A nanobody against an actinomycete NUDIX hydrolase

The surface this nanobody covers on its target, a NUDIX hydrolase from Actinomycetota, is mostly one acidic loop, with a little helix leading into it and the end of another helix nearby. All the structures and outcomes here are computed predictions, and none has been tested experimentally.

The target sequence: MRSPTDGWTTCGLGHRHWGLVGAAGLLVHRPGTNGVEVLLQHRVAWSHHGDTWGTPGGALHRHESAADGALREAGEELGLRAADLVLGVESVDDHGGWSYTTVLATPTGPLEAADLELDAESTGVAWVTLAAPGVPLHPGFERSLRTLRPLLGA

The starting nanobody: QVQLVESGGGLVQTGGSLRLSCAASGRTDSIRVMGWFRQAPGKEREFVSSIYLRSGKAFYANSVKGRFTISRDNAKNTVYLQMNSLKAEDTAVYYCAAAERGNGRLYLAEIYDYWGQGTQVTVSS

In silico complex, binder last:
């Protein structure tokens, strides 16, 4: 058994995923003038999908809930604190033996992107209007929107 | 405005330690990030370490990870750089820097608004 949980897992469909116990990400949302806004981070160019925007997230630790993992990753990547958020519903993308959970959250008060304490290497964070993002979205996040949009409704 | 004054530089043998201090004065309530850069003769200034003053979250260049530790004392408006296991390649003038707006890319010198005059660190074998 690999430890820590950074490693490859084979799901019930025979596909490999990063994270021995699964992964989680945090989707912070708020009402905006032109519809729902979501808090996204700019992905560095190191990936095939560089220069795209997506949610913070990563591999879960052993015995870590999706909520705790999503908060930990968002804290590490964007400087978000649990006290700044109210956690909401979770959306589970279950692959059989491995899953990715998106944890929805809303801010407890005003939360300005410019005030967040990003990783030293992070290139940006912004509130993005979901109906008209104006920026290229990470393909995985974009695909998940079919499931996520109803959960973000009015 | 903000003024930064470094201290604690000096001569030390390889494997030794030094602790640098940077005291900030002036309108320090607007400062979000403080950090350290260094410049060896004939080389470009390079990032060493930085810290968000509110949270204490710290960052390091790969060349110093595990050997250097940045910390802050907000009551004294001071940041420290504890430098252990010093090597000849650490010889440089060390500059304290501060930014009113720190929002990622903290390794880039251009995001920092205020700079100290520097303190020399010399590591001899």
């Amino acid at each position: 058994m690999r430890s820590p949980t950074d490693g490859w897992t084979t799901c019930g469909l025979g596909h490999r995923h990063w994270g021995l116990v699964g992964a989680a990400g945090l989707l912070v949302h708020r009402p905006g003038t032109n519809g729902v806004e979501v808090l996204l981070q700019h992905r560095v160019a190191w990936s095939h999908h560089g220069d795209t925007w997506g949610t913070p997230g990563g591999a879960l630790h052993r015995h870590e809930s999706a909520a705790d993992g999503a908060l930990r990753e968002a804290g590490e990547e964007l400087g978000l604190r649990a006290a700044d958020l109210v956690l909401g519903v979770e959306s589970v993308d279950d692959h059989g033996g491995w899953s990715y959970t998106t944890v929805l959250a809303t801010p407890t008060g005003p939360l300005e992107a410019a005030d967040l304490e990003l990783d030293a290497e992070s290139t940006g964070v912004a509130w993005v209007t979901l109906a008209a993002p104006g920026v290229p979205l990470h393909p995985g996040f974009e695909r998940s929107l079919r499931t996520l949009r109803p959960l973000l409704g009015a | 405005q903000v003024q930064l004054v470094e201290s604690g530089g000096g001569l030390v043998q390889t494997g030794g330690s030094l602790r640098l201090s940077c005291a900030a004065s002036g309108r320090t309530d607007s400062i979000r990030v403080m950090g350290w850069f260094r410049q060896a003769p004939g080389k470009e200034r390079e990032f060493v370490s930085s810290i968000y003053l509110r949270s204490g979250k710290a960052f390091y260049a790969n060349s110093v990870k595990g050997r250097f530790t940045i910390s802050r004392d907000n009551a004294k408006n001071t940041v420290y750089l504890q430098m252990n296991s010093l090597k000849a390649e650490d010889t440089a003038v060390y500059y304290c820097a501060a930014a009113e707006r720190g929002n990622g890319r903290l390794y880039l010198a251009e995001i920092y608004d205020y700079w100290g005059q520097g303190t020399q660190v010399t590591v001899s074998s």

Numbering runs sequentially along each chain, not by an antibody scheme. At the start, the binder's R32 in CDR1 forms a salt bridge with the target's D115. From CDR2, Y52, R54 and S55 gather around the target's E117, while K57 and F59 lie further along the site. From CDR3, N103 meets the entrance to the target's loop and R105 rests against its T123. Each round makes one change to the binder and is compared with the template, the best design so far.

Round 1 is K57Y, in CDR2, and the modelled interaction gets much weaker. The lysine donates a hydrogen bond to the backbone of the target's E76, whereas the tyrosine variant cannot be placed reliably on the target. A flexible, positive side chain probably suits these acidic surroundings better than a stiff, neutral ring.

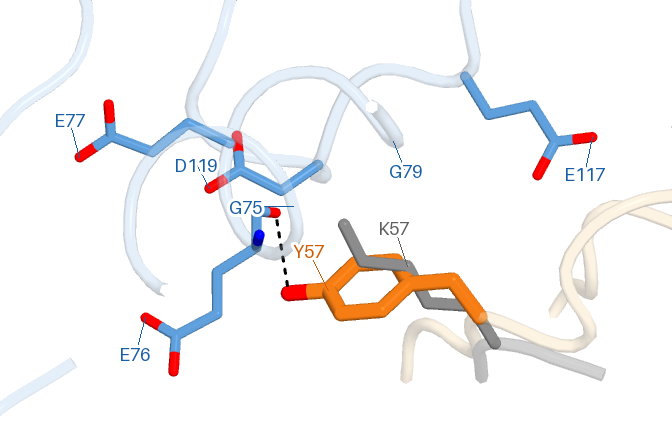
K57Y near the target's E76, E117 and D119, with the old side chain gray, the new one orange and target residues blue. In every panel, a dashed line is a polar contact in that particular model; some don't hold up in repeat predictions, and the text doesn't count them.

Round 2, N103Y in CDR3, is predicted to impair binding. The asparagine hydrogen bonds to the backbone of the target's A113, A114 and L116 and lies against L118. With tyrosine, the binder's position becomes uncertain. My reading is that a large ring cannot stand in for a compact amide among these backbone groups.

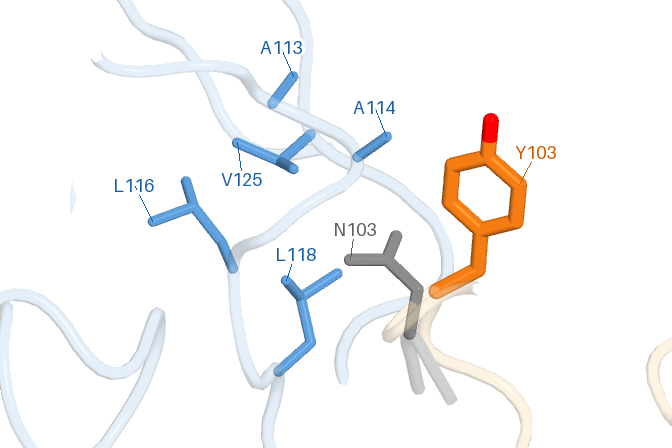
N103Y with the target's A113, A114, L116 and L118.

In round 3, K57R is predicted to strengthen binding. Arginine keeps the hydrogen bond to the target's E76 backbone and adds a salt bridge with D119. The charge is the same as lysine's, so the gain likely comes from the longer reach and broad guanidinium group, which can serve both partners at once. R57 enters the template.

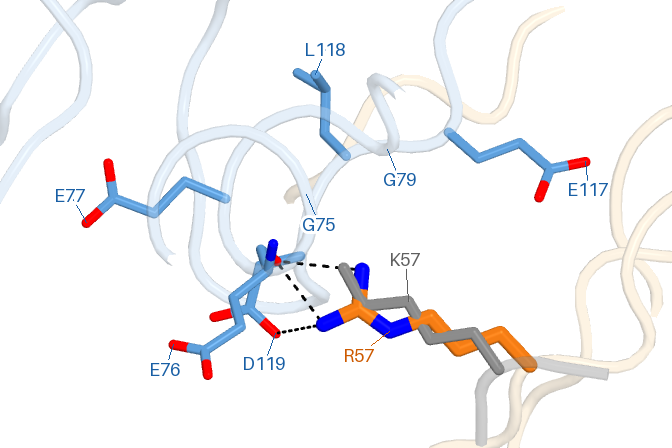
K57R with the target's E76, E117 and D119.

With F59T in round 4, the modelled interaction gets weaker. This CDR2 phenylalanine lies across the target's D119 and A120, and threonine makes no lasting contact. CDR3 is affected too: the binder's N103 gains backbone hydrogen bonding with the target's A114 and L118 but stops packing against L118, and the binder's R105 and L106 lose their main-chain hydrogen bonds to A120. The ring may help seat the target's loop against CDR3.

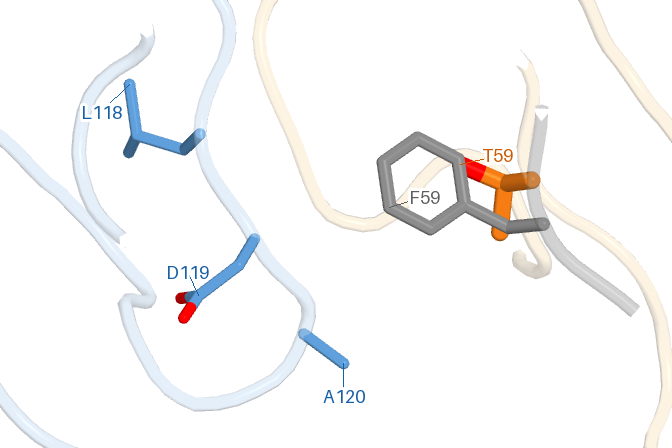
F59T with the target's L118, D119 and A120.

Round 5 brings Y107L in CDR3, which is predicted to improve binding. Tyrosine packs against the target's E121, while leucine covers A120 as well. The smaller, branched side chain seems to fit more closely against this part of the loop. The template now carries R57 and L107.

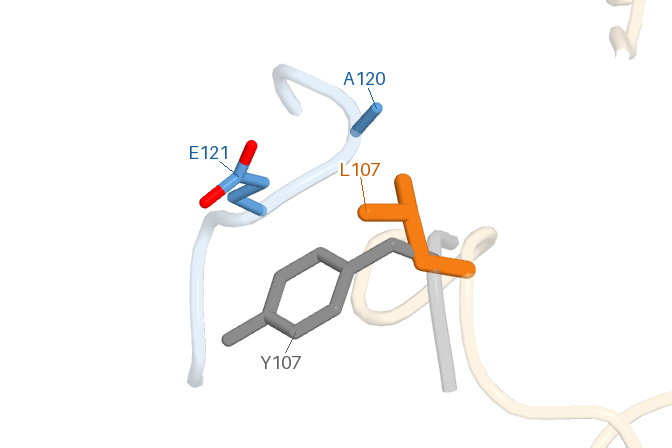
Y107L with the target's A120 and E121.

Next door, L106I in round 6 is predicted to weaken binding. Both side chains touch the target's A120, but the main-chain hydrogen bond to that residue goes with the leucine. Elsewhere, the binder's R32 loses its hydrogen bond to the A114 backbone, R57 its salt bridge with D119, and N103 its packing against L118. Isoleucine branches right beside the main chain, which may disturb the way CDR3 lines up with the target.

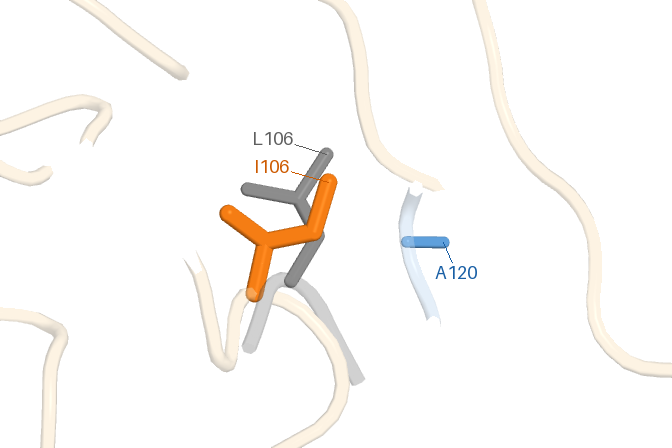
L106I with the target's A120.

Round 7 tries L107N, and the modelled interaction gets far weaker. Leucine's contacts with the target's A120 and E121 give way to nothing persistent. The binder's R32 also lets go of the A114 backbone, and F59 comes away from D119. Asparagine is close to leucine in shape but polar, which suggests that nonpolar surface matters here, even beside a glutamate.

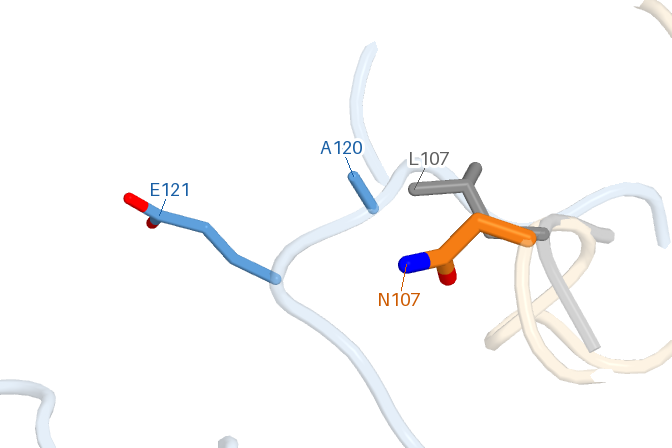
L107N with the target's A120 and E121.

R57H, in round 8, is predicted to impair binding. Arginine links the target's E76 backbone and D119, and histidine holds on to neither. It is shorter and mostly uncharged at neutral pH, so it probably lacks both the reach and the attraction.

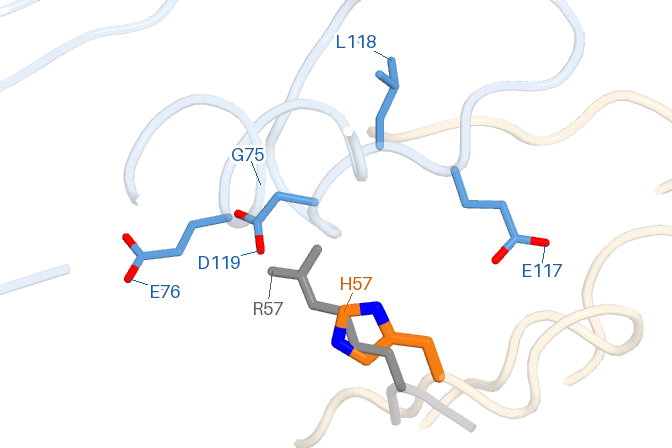
R57H with the target's E76, E117 and D119.

Round 9 puts leucine at the same position, R57L, and the modelled interaction gets weaker. The hydrogen bond to the target's E76 and the salt bridge with D119 disappear, with no regular contact in their place. A hydrocarbon side chain has little to offer a backbone carbonyl or a carboxylate.

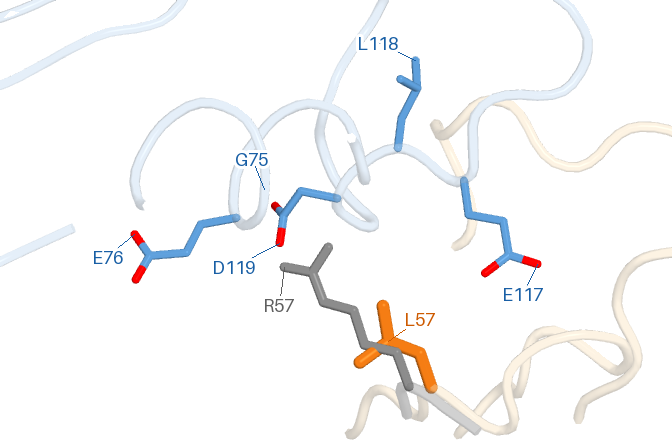
R57L with the target's E76, E117 and D119.

In round 10 the change is N103Q, and it is predicted to strengthen binding. Glutamine preserves the hydrogen bonds to the backbone of the target's A113, A114 and L116 and the contact with L118, and it also packs against A114. The extra methylene appears to fill a little more space while still presenting the amide. Q103 joins R57 and L107 in the template.

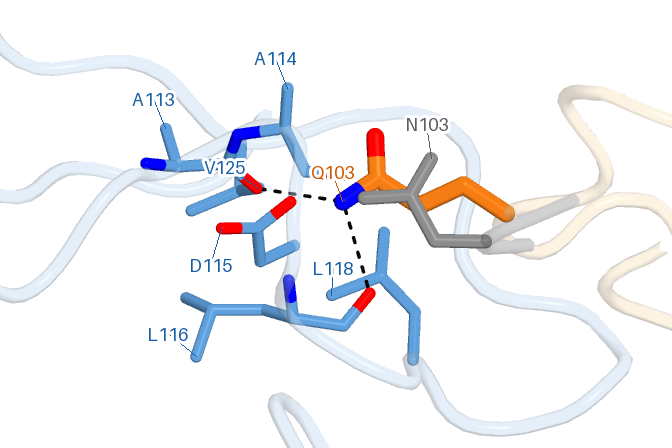
N103Q with the target's A113, A114, L116 and L118.

Round 11, Y52N in CDR2, is predicted to weaken binding sharply. In the template, the tyrosine lies against the target's E117 and L118 and hydrogen bonds to the L118 backbone. The asparagine variant has no dependable docked position. Its amide can form hydrogen bonds, but is probably too short to make this one or to replace the ring's surface.

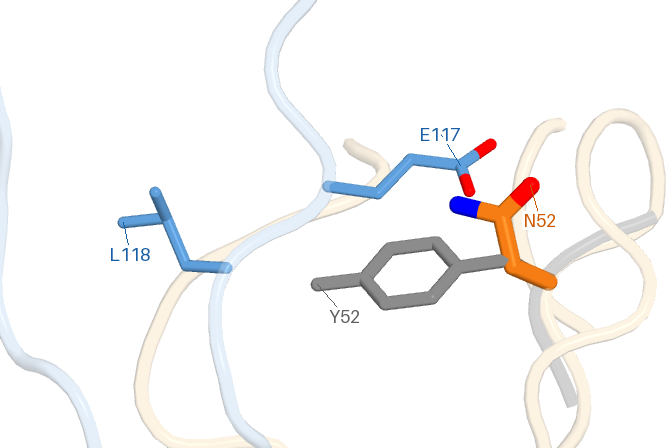
Y52N, laid onto the earlier design's pose, with the target's E117 and L118.

For Y52R in round 12, the modelled interaction gets much weaker. Arginine might look like a natural partner for the target's E117, yet without tyrosine's packing and its bond to L118, the arrangement of the complex is left in doubt. Length and favorable charge apparently do not replace a rigid ring with a precisely placed polar tip.

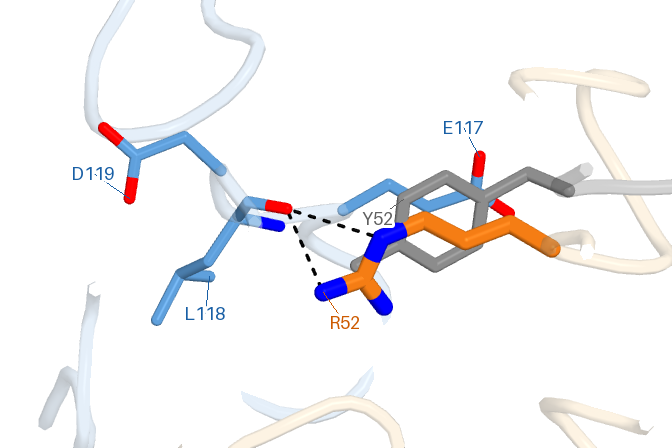
Y52R with the target's E117, L118 and D119.

Round 13 makes L106F, which is predicted to impair binding severely. Leucine sits against the target's A120 and bonds to it main chain to main chain, while phenylalanine only grazes L118 and A120. The binder's R57 loses its salt bridge with D119, and L107 its contact with E121. Taken with the isoleucine result, this suggests that being hydrophobic is not enough and that leucine's particular shape matters.

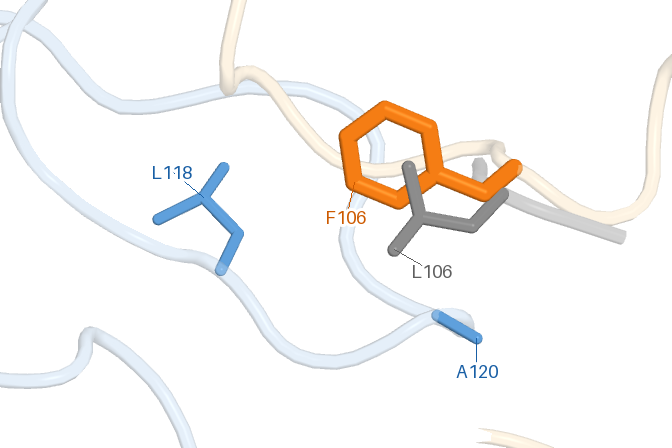
L106F with the target's L118 and A120.

In round 14, Y52F is predicted to weaken binding greatly. Only the hydroxyl is removed, yet the variant cannot be positioned on the target with any assurance. The ring that lay against the target's E117 and L118 is still available, so the likeliest cause is the missing hydrogen bond to the L118 backbone. With the asparagine and arginine results, this points to a need for ring and hydroxyl together.

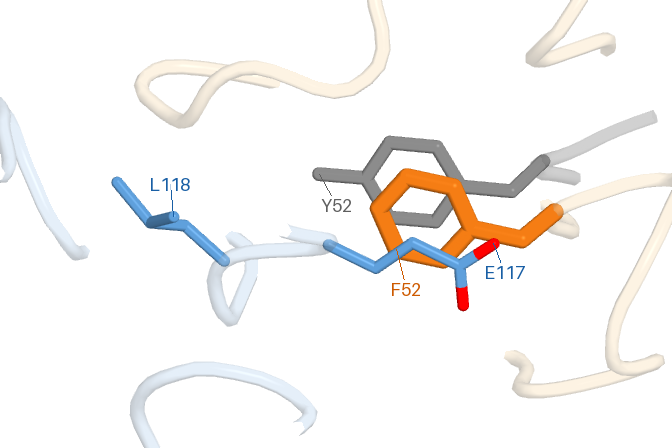
Y52F with the target's E117 and L118.

Round 15 is L107W, and the modelled interaction gets weaker. Tryptophan merely brushes the target's A120 and E121, where leucine fits against both. Since tyrosine also trails leucine here, large aromatic rings seem poorly matched to this spot, although tryptophan costs less than polar asparagine does.

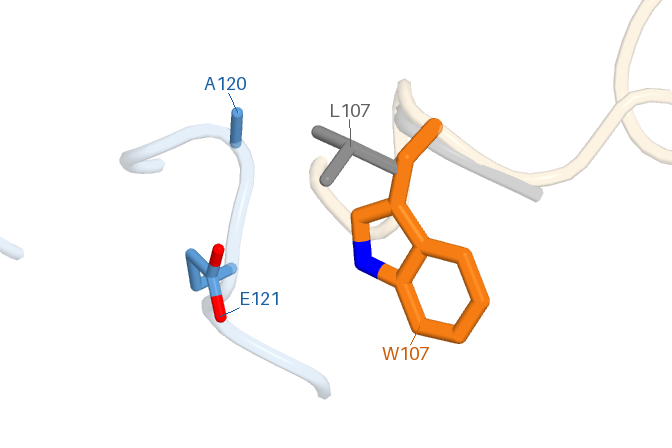
L107W with the target's A120 and E121.

Q103H, in round 16, is predicted to weaken binding. Glutamine's hydrogen bonds to the target's A113, A114 and L116 are gone, and histidine makes only glancing contact with A114 and L118. The binder's R32 loses its bond to the A114 backbone, R57 loses one that it makes to the E117 backbone in this template, and L107 comes off E121. As with tyrosine, a ring probably cannot reproduce the amide's hydrogen-bonding geometry.

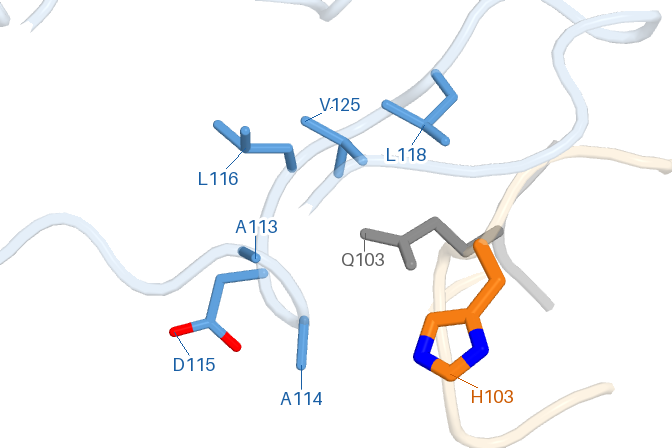
Q103H with the target's A113, A114, L116 and L118.

Round 17 repeats R57L, now on the template containing Q103, and the modelled interaction gets much weaker. Arginine here bonds to the backbone of the target's E76 and E117 and pairs with D119, while leucine again finds no stable partner. The penalty is larger than in round 9, perhaps because the arginine now has more to lose.

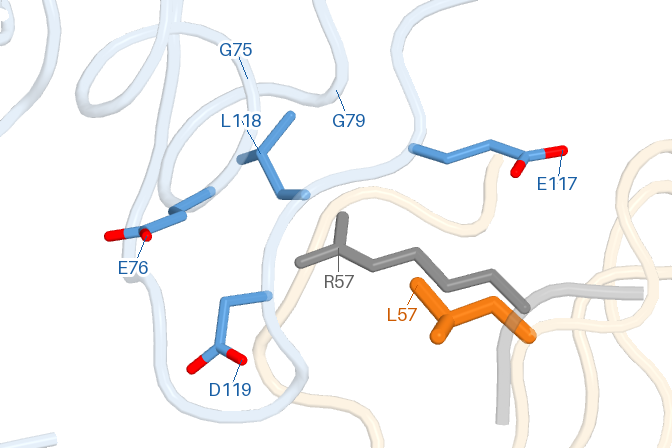
R57L with the target's E76, E117 and D119.

The best design is the template from round 10, carrying K57R, N103Q and Y107L. It is predicted to bind far more strongly than the starting nanobody, although confidence in its modelled interface is only moderate.

Its sequence: QVQLVESGGGLVQTGGSLRLSCAASGRTDSIRVMGWFRQAPGKEREFVSSIYLRSGRAFYANSVKGRFTISRDNAKNTVYLQMNSLKAEDTAVYYCAAAERGQGRLLLAEIYDYWGQGTQVTVSS

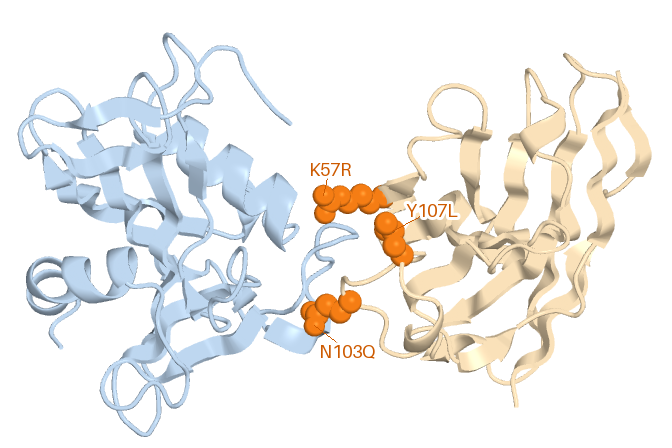
The whole final complex, with the target pale blue, the binder pale orange and the side chains that differ from the start as orange spheres.

The predictions favor a binder that hydrogen bonds to the target's exposed backbone from A113 to S122 and fits closely around A120. At binder position 52 they favor tyrosine, with its ring against the target's E117 and L118 and its hydroxyl on the L118 backbone. At 57 they favor a long, positive side chain, arginine over lysine, linking the target's E76, E117 and D119. At 103 they favor an amide, glutamine over asparagine, facing the backbone of the target's A113, A114 and L116. Around the target's A120, the preferred nonpolar residues are phenylalanine at 59 and leucine at both 106 and 107. The binder's R32, S55 and R105 also contribute contacts, but are never varied, so their importance is untested.

The changes the predictions disfavor are losing the tyrosine at 52, even to phenylalanine or arginine, removing the charge at 57, shrinking 59 to threonine, and putting rings at 103, 106 or 107. Isoleucine at 106 and asparagine at 107 are also best avoided. Acidic as this surface is, it seems to ask for exact side-chain shape and backbone hydrogen bonding as much as for positive charge.